# Side-chain replacements in a minibinder against a uracil-DNA glycosylase-like domain

The target is a uracil-DNA glycosylase-like domain-containing protein.

Target sequence: MIETHAFGNFVPQDAKYLILGSFTAKQAAKENTAYDGSYDWFYATKRNQFWPILEAVYELELNNKLSKQKLFSDLGIAMADIILQCERKEDNNLDNNLVNFVYNIDEIAKILDKNQIEKIFFSSRFVEKKFKQIFKGIIDRYPNIQLITLPSPSPRFARMSKEQKIMKYKELLPKLN

Starting binder, the first baseline: MSEEMKELLEHIKIMEEKSKDNPEIASEFYAIYMNSTYTYEQAQAHFDKVFDKYMDAKEAVAQ

Predicted structure:
Amino acid sequence: MIETHAFGNFVPQDAKYLILGSFTAKQAAKENTAYDGSYDWFYATKRNQFWPILEAVYELELNNKLSKQKLFSDLGIAMADIILQCERKEDNNLDNNLVNFVYNIDEIAKILDKNQIEKIFFSSRFVEKKFKQIFKGIIDRYPNIQLITLPSPSPRFARMSKEQKIMKYKELLPKLN
Amino acid sequence: MSEEMKELLEHIKIMEEKSKDNPEIASEFYAIYMNSTYTYEQAQAHFDKVFDKYMDAKEAVAQ
């Protein structure tokens, strides 16, 4: 099944920072918003820790898309995923891996061309590795951008507790003015 | 062994310990950890499946 990215990019005026995730499928987003529409933006699945971590880091309520976007505008953070489209493969070996990626190269290049991005934050080691592999040409064009990997906000990244992730995000992410 | 596989095995071992109150789930994590024939993708897929069982069980108790 071909899956396409649900949200597009978010680029506030005068963005200085970029957070890159992997992929958010339209169908997965719809299924996670079931009856209450709670999956309103990037990372907003019930089990994902990203927004709860940011609530703790910045001491704010992030109840909806508008409050999340306001925070990122105030911080100067653009948000995008590196994958635009992929194929979900069913497998007899219980392998549900995503394959045949279409990467968000042109749009990420535009973000970097139009904004003075100082730091790129990867939401996981997977994103970091794929970015360095696939987006090498962009990296070479912007050698002064600092590349920083955040601990994954997925509870599957169990090596760090949510509290440890909060401390690390607070250390790495920009301060709110 | 790749760094990705090392990290995955570490998380599997952590989740086995966290599942000790549910021996069936704990044994499923342990089985993944002990299967030396899995590729990273195979081990990851099995881990994801057992992890969802773990979360389903925890959410059911919390209700």
């Amino acid at each position: 099944m071909i899956e396409t990215h649900a949200f597009g990019n978010f680029v506030p005026q005068d963005a200085k920072y970029l957070i890159l995730g992997s992929f958010t499928a339209k169908q997965a987003a719809k299924e996670n918003t079931a009856y209450d529409g709670s999956y309103d933006w990037f990372y907003a699945t019930k089990r994902n820790q990203f927004w709860p971590i940011l609530e703790a880091v910045y001491e704010l309520e992030l109840n909806n898309k508008l409050s999340k976007q306001k925070l990122f505008s105030d911080l100067g953070i653009a948000m995008a995923d590196i994958i635009l489209q992929c194929e979900r493969k069913e497998d007899n070996n219980l392998d549900n891996n995503l394959v045949n990626f279409v990467y968000n190269i042109d749009e990420i290049a535009k973000i970097l061309d139009k904004n003075q991005i100082e730091k790129i934050f990867f939401s996981s080691r997977f994103v970091e590795k794929k970015f360095k592999q696939i987006f090498k040409g962009i990296i070479d064009r912007y050698p002064n951008i600092q590349l920083i990997t955040l601990p994954s906000p997925s509870p599957r990244f169990a090596r760090m507790s949510k509290e440890q992730k909060i401390m690390k995000y607070k250390e790495l992410l920009p301060k709110l003015n | 062994m790749s760094e990705e596989m090392k990290e995955l095995l570490e998380h599997i071992k952590i989740m086995e310990e966290k599942s000790k109150d549910n021996p069936e789930i704990a044994s499923e994590f342990y089985a993944i950890y002990m299967n030396s024939t899995y590729t990273y993708e195979q081990a990851q897929a099995h881990f994801d499946k057992v992890f969802d069982k773990y979360m389903d069980a925890k959410e059911a108790v919390a209700q």

All structures and outcomes here are computed predictions, not laboratory measurements.

Candidate 1. Binder Phe51, in helix 3, rests against target Pro155 and Arg156. Is there reason to worry that Phe51Asp harms binding? Prediction: Yes, binding is expected to worsen greatly, and no reliable bound arrangement emerges. A short, charged side chain probably cannot replace the ring's nonpolar packing.

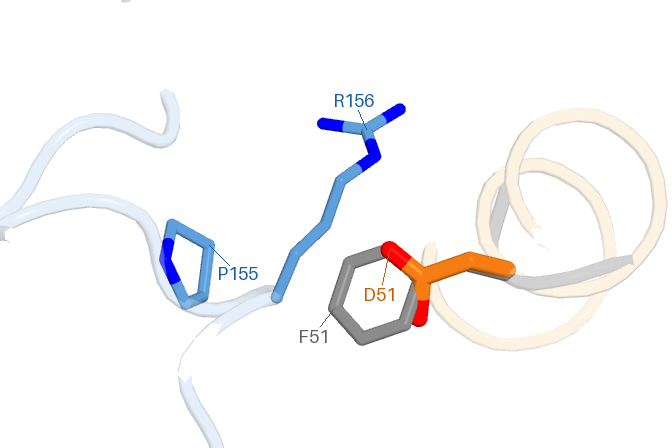
Phe51Asp is overlaid on the baseline pose, with the old side chain gray, the new one orange, and target Pro155 and Arg156 blue. Each close-up shows one of several predicted models, with close polar atoms joined by dashes; a bond that most other predictions lack is treated as absent in the text.

Candidate 2. Binder Glu16, in helix 1, has no lasting target contact. Does Glu16Ile improve recognition? Prediction: No, modelled recognition is about the same. Isoleucine also stays clear of the target, and binder Met15 loses its contact with target Ala158 at no evident cost.

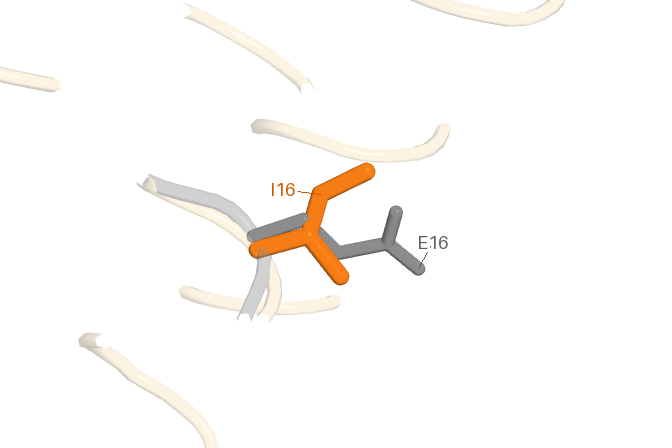
Glu16Ile is shown with no target residue close enough to draw.

Candidate 3. Binder Glu41, in helix 3, does not steadily engage the target. If Glu41His were the only change, would binding stay the same? Prediction: Yes, it is expected to stay about level. Histidine only grazes target Asn97, probably too lightly to matter.

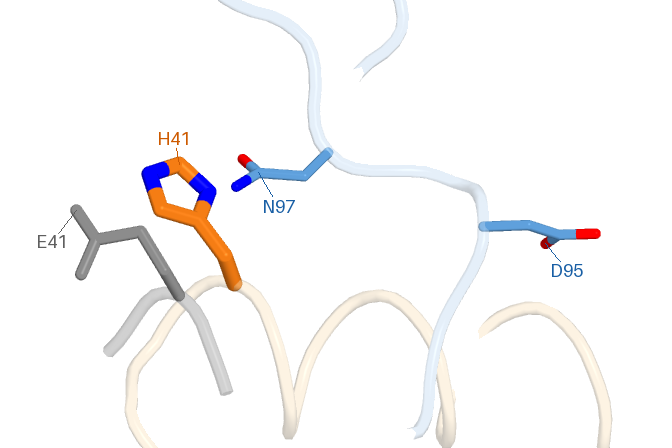
Glu41His appears with target Asp95 and Asn97.

Candidate 4. In binder helix 3, Phe51 lies against target Pro155 and Arg156, and Glu59 forms a salt bridge with target Arg47. If only improvements are worth making, does Phe51Gln with Glu59Asp qualify? Prediction: It does not; computed binding falls, and the binder's placement becomes uncertain. Either losing the ring or shortening the acid could be responsible.

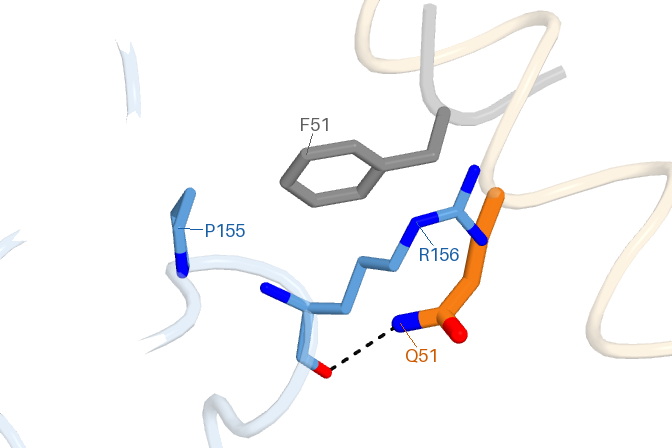
Phe51Gln appears with target Pro155 and Arg156.

Candidate 5. Phe51Tyr adds a hydroxyl to the binder ring that meets target Pro155 and Arg156. What should this do to binding strength? Prediction: It is expected to weaken it sharply, leaving no dependable pose. Since aspartate also fares badly, the site seems to need a ring without a polar tip.

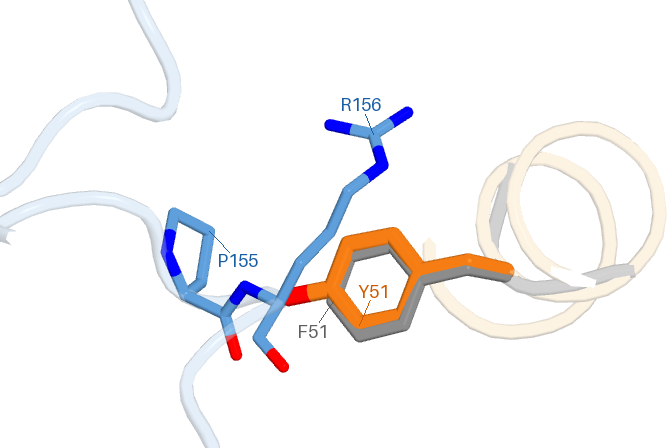
Phe51Tyr is overlaid on the baseline pose beside target Pro155 and Arg156.

Candidate 6. Binder Ile14, in helix 1, presses against target Ala158 and Arg159. Might Ile14Val damage binding? Prediction: No, predicted binding improves, and this becomes the baseline. Valine touches only Ala158. Binder Glu7 gains packing against target Phe157 and a salt bridge with Arg159, while binder His11 trades packing against Ala158 for a hydrogen bond to its backbone. The smaller side chain may let the helix settle better against this target loop.

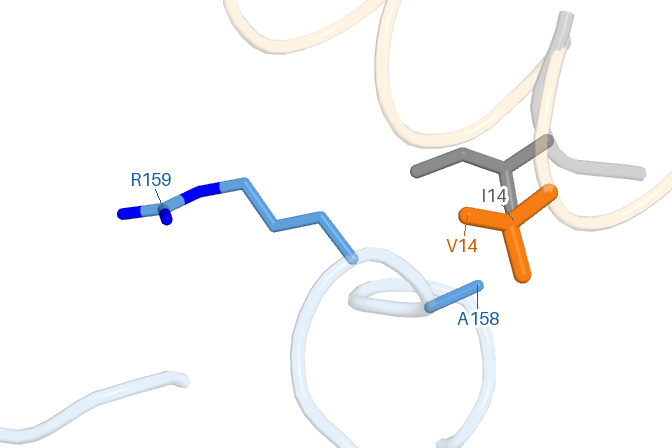
Ile14Val appears with target Ala158 and Arg159.

Candidate 7. Binder Glu7, in helix 1, touches target Phe157 and pairs with Arg159, while binder Met55, in helix 3, leans on target Arg47. Does Glu7Gly with Met55Gln improve recognition? Prediction: No, modelled recognition is far worse, with no settled pose. Glycine removes a charge and may loosen the helix, and glutamine makes a nonpolar contact polar, but their effects cannot be separated.

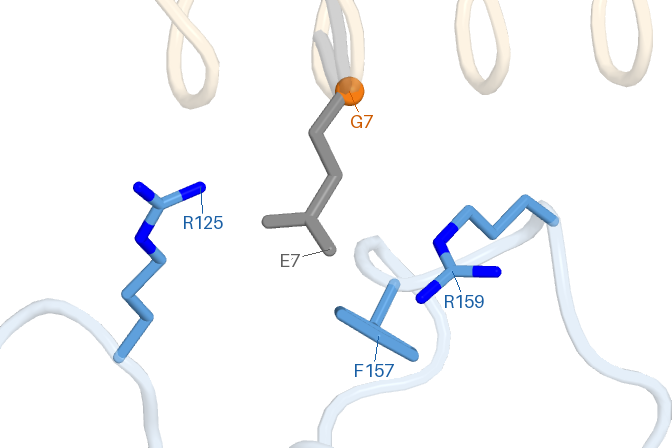
Glu7Gly is overlaid on the baseline pose beside target Arg125, Phe157 and Arg159.

Candidate 8. Binder Phe47, in helix 3, sits against target Arg156. With Phe47Tyr alone, would binding remain the same? Prediction: No, computed binding rises greatly, and the replacement joins the baseline. Tyrosine keeps the packing and adds a hydrogen bond to the backbone of Arg156. Binder Asp48 also gains packing and a backbone hydrogen bond with that arginine. The hydroxyl probably helps anchor the target loop.

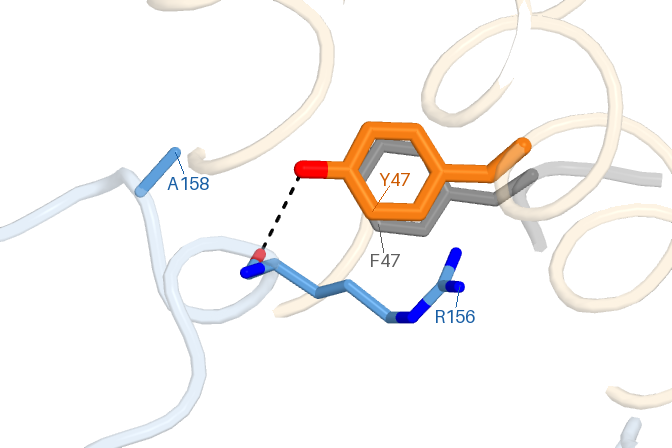
Phe47Tyr appears with target Arg156 and Ala158.

Candidate 9. Binder Met55 lies along target Arg47. Does Met55Arg qualify as an improvement? Prediction: It does not; predicted binding drops steeply, and the binder cannot be placed reliably. The new positive charge probably repels the target arginine.

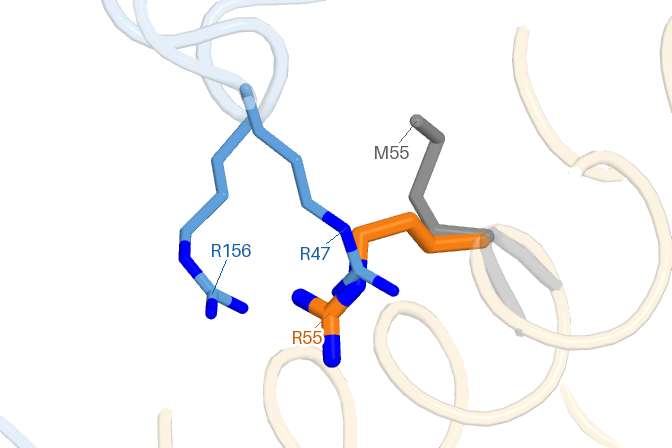
Met55Arg is overlaid on the baseline pose beside target Arg47 and Arg156.

Candidate 10. Binder Glu4, in helix 1, pairs with target Lys129. Binder Asp48, in helix 3, holds target Arg156 through a salt bridge, packing and a backbone hydrogen bond. What should Glu4Asp with Asp48Trp do to binding? Prediction: The pair is expected to strengthen it, and both enter the baseline. Asp4 keeps its salt bridge, while Trp48 retains only the packing. A broad ring against arginine may outweigh the lost polar contacts, though neither replacement is tested alone.

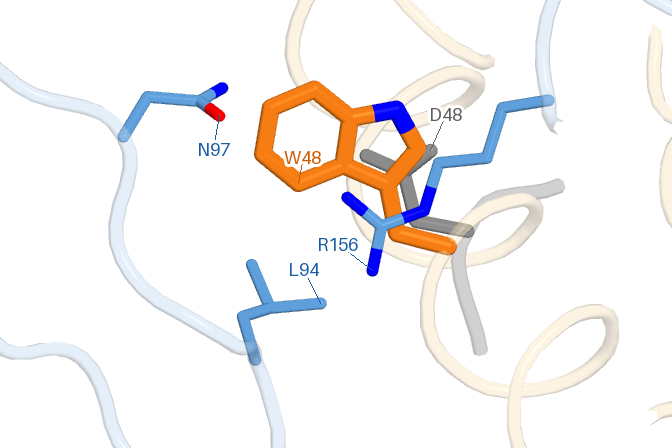
Asp48Trp appears with target Leu94, Asn97 and Arg156.

Candidate 11. In binder helix 1, Glu3 brushes target Arg125, and Glu7 forms salt bridges with target Arg125 and Arg159. Should Glu3Leu with Glu7Pro cause concern? Prediction: Yes, binding is predicted to worsen greatly, with no trustworthy pose. Proline cannot form those bridges and may distort the helix, although leucine could contribute too.

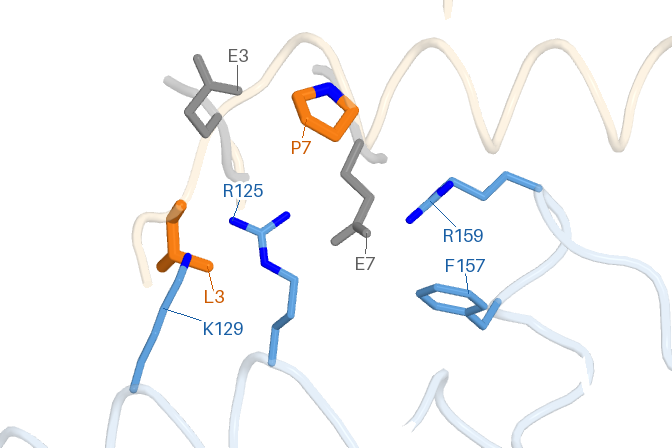
Glu7Pro and Glu3Leu are overlaid on the baseline pose beside target Arg125, Lys129, Phe157 and Arg159.

Candidate 12. Binder Ser36 sits in a loop without steady target contact. Does Ser36Pro improve recognition? Prediction: No, modelled recognition is essentially unaffected. Proline makes no lasting contact either, and the loop presumably tolerates its rigidity.

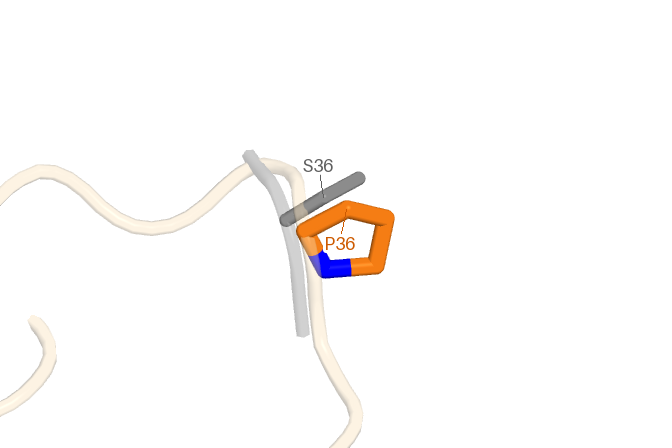
Ser36Pro is shown with no target residue close enough to draw.

Candidate 13. Binder Glu41 still lacks a stable target partner. With Glu41Leu alone, would binding remain the same? Prediction: Yes, computed binding hardly moves. A backbone hydrogen bond to target Asn96 appears but brings no evident benefit.

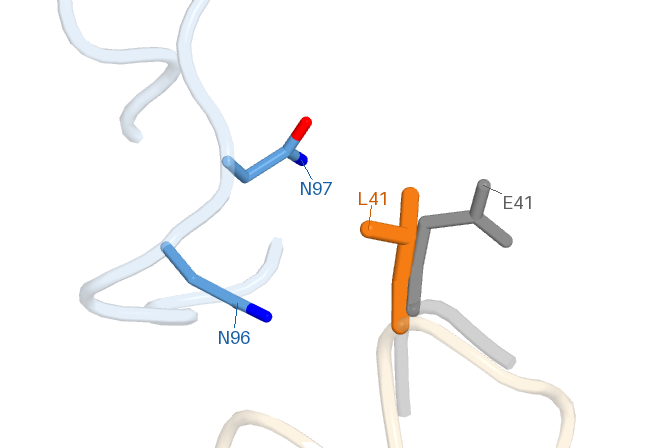
Glu41Leu appears with target Asn96 and Asn97.

Candidate 14. Binder Asp4 pairs with target Lys129, and binder Trp48 rests on target Arg156. Does Asp4Glu with Trp48Gln count as an improvement? Prediction: It does not; predicted binding falls sharply. Both contacts persist, and binder Asp52 even leaves the like charge of target Asp95, so the contacts do not explain the drop. Glutamine's smaller packing surface may matter, but the two positions again change together.

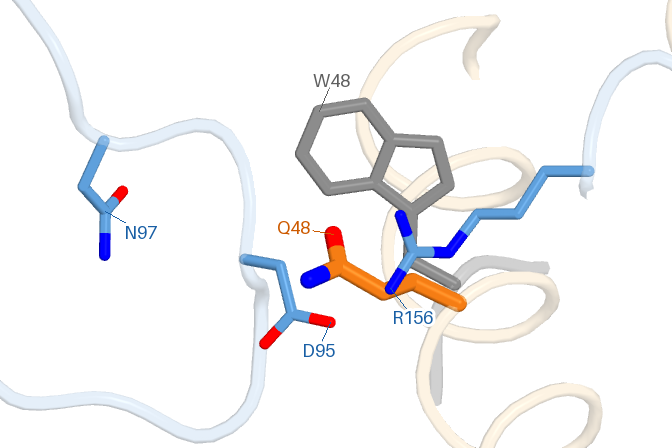
Trp48Gln appears with target Asp95, Asn97 and Arg156.

Candidate 15. Binder Val14 fits against target Ala158. What should Val14Glu do to binding strength? Prediction: It is expected to weaken it greatly, leaving the pose unresolved. With valine ahead of both isoleucine and glutamate, this spot seems to suit a compact, nonpolar side chain.

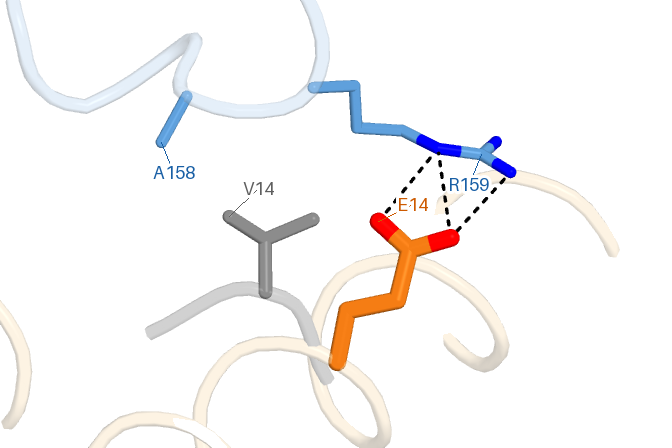
Val14Glu is overlaid on the baseline pose beside target Ala158 and Arg159.

Candidate 16. Binder Met15, in helix 1, also rests against target Ala158. Might Met15Gln harm binding? Prediction: Yes, modelled binding is far worse. Glutamine only skims Ala158. Candidate 2 loses this packing harmlessly, so the cost may lie in placing a polar amide beside a nonpolar patch.

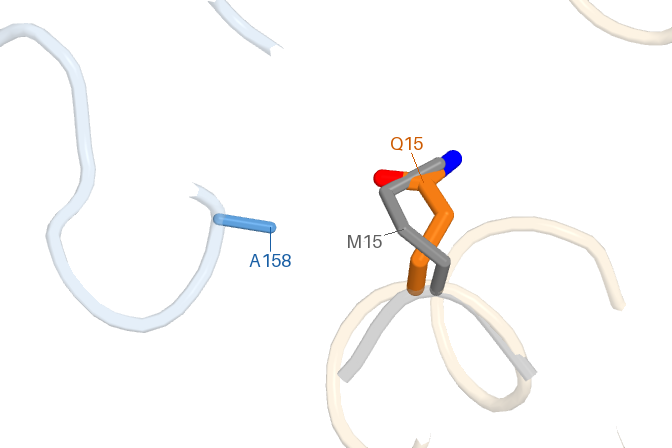
Met15Gln appears with target Ala158.

Candidate 17. Binder Glu41 remains without a steady contact. Does Glu41His improve recognition on the present baseline? Prediction: No, predicted recognition is about the same. Histidine again just brushes target Asn97, suggesting a tolerant position at the rim.

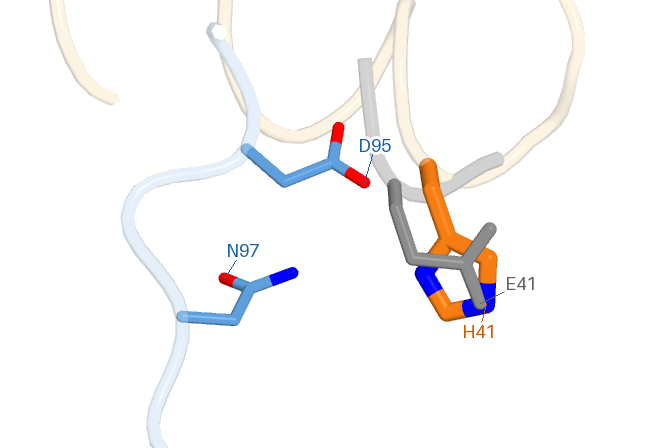
Glu41His appears with target Asp95 and Asn97.

Candidate 18. Binder Lys49, in helix 3, lightly touches target Asn93 and Asp95. With Lys49Asp alone, would binding remain the same? Prediction: No, it is expected to decrease. Asp49 makes no lasting contact, and binder Asp52 no longer sits near Asp95. Reversing the charge probably makes this face less suited to the target's aspartate.

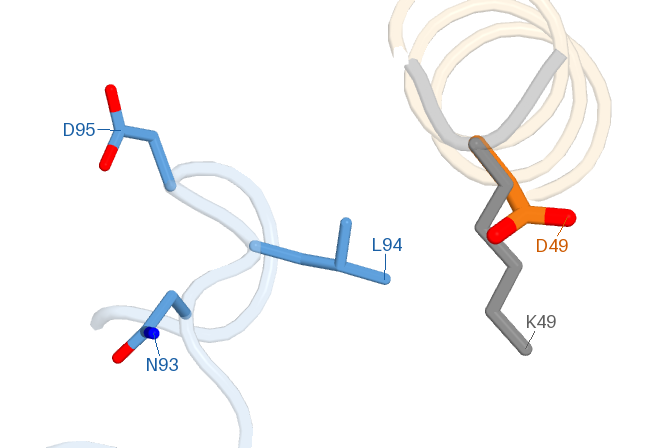
Lys49Asp appears with target Asn93, Leu94 and Asp95.

The best design overall is candidate 10, which carries Glu4Asp, Ile14Val, Phe47Tyr and Asp48Trp. It is predicted to bind far better than the start, with a confidently modelled interface.

Final sequence: MSEDMKELLEHIKVMEEKSKDNPEIASEFYAIYMNSTYTYEQAQAHYWKVFDKYMDAKEAVAQ

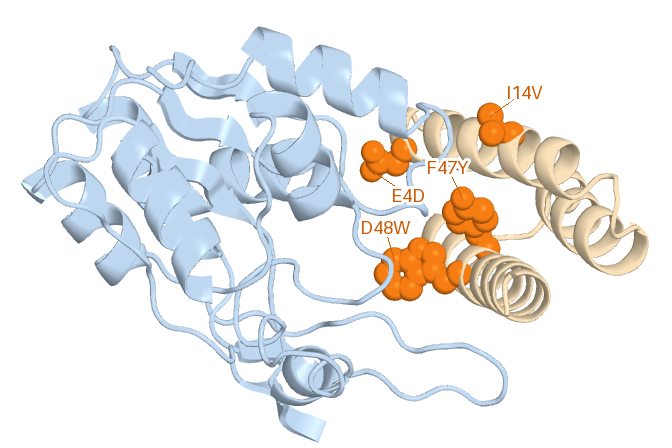
The final complex shows the target in pale blue, the binder in pale orange, and side chains that differ from the start as orange spheres.

The predictions favor a binder that surrounds the target loop from Pro155 to Arg159 with closely fitting side chains. On binder helix 1, that means compact Val14 and nonpolar Met15 against target Ala158, with His11 hydrogen bonding to the loop's backbone. On helix 3, it means aromatic rings around target Arg156: tyrosine at 47, phenylalanine at 51 and tryptophan at 48, the last supported only together with Asp4.

Around this core, the favored design matches acids to the target's positive charges. Binder Asp4 meets target Lys129, Glu7 meets Arg125 and Arg159, and Glu10 meets Arg159. Binder Asp52, Asp56 and Glu59 pair with target Arg47, against which binder Met55 also lies.

The predictions argue against polar replacements at binder positions 14, 15 and 51, a positive charge at 55 and a negative charge at 49. Glycine and proline at 7 also look unfavorable, though each appears only alongside another replacement. The changes tried at 16, 36 and 41 make little predicted difference.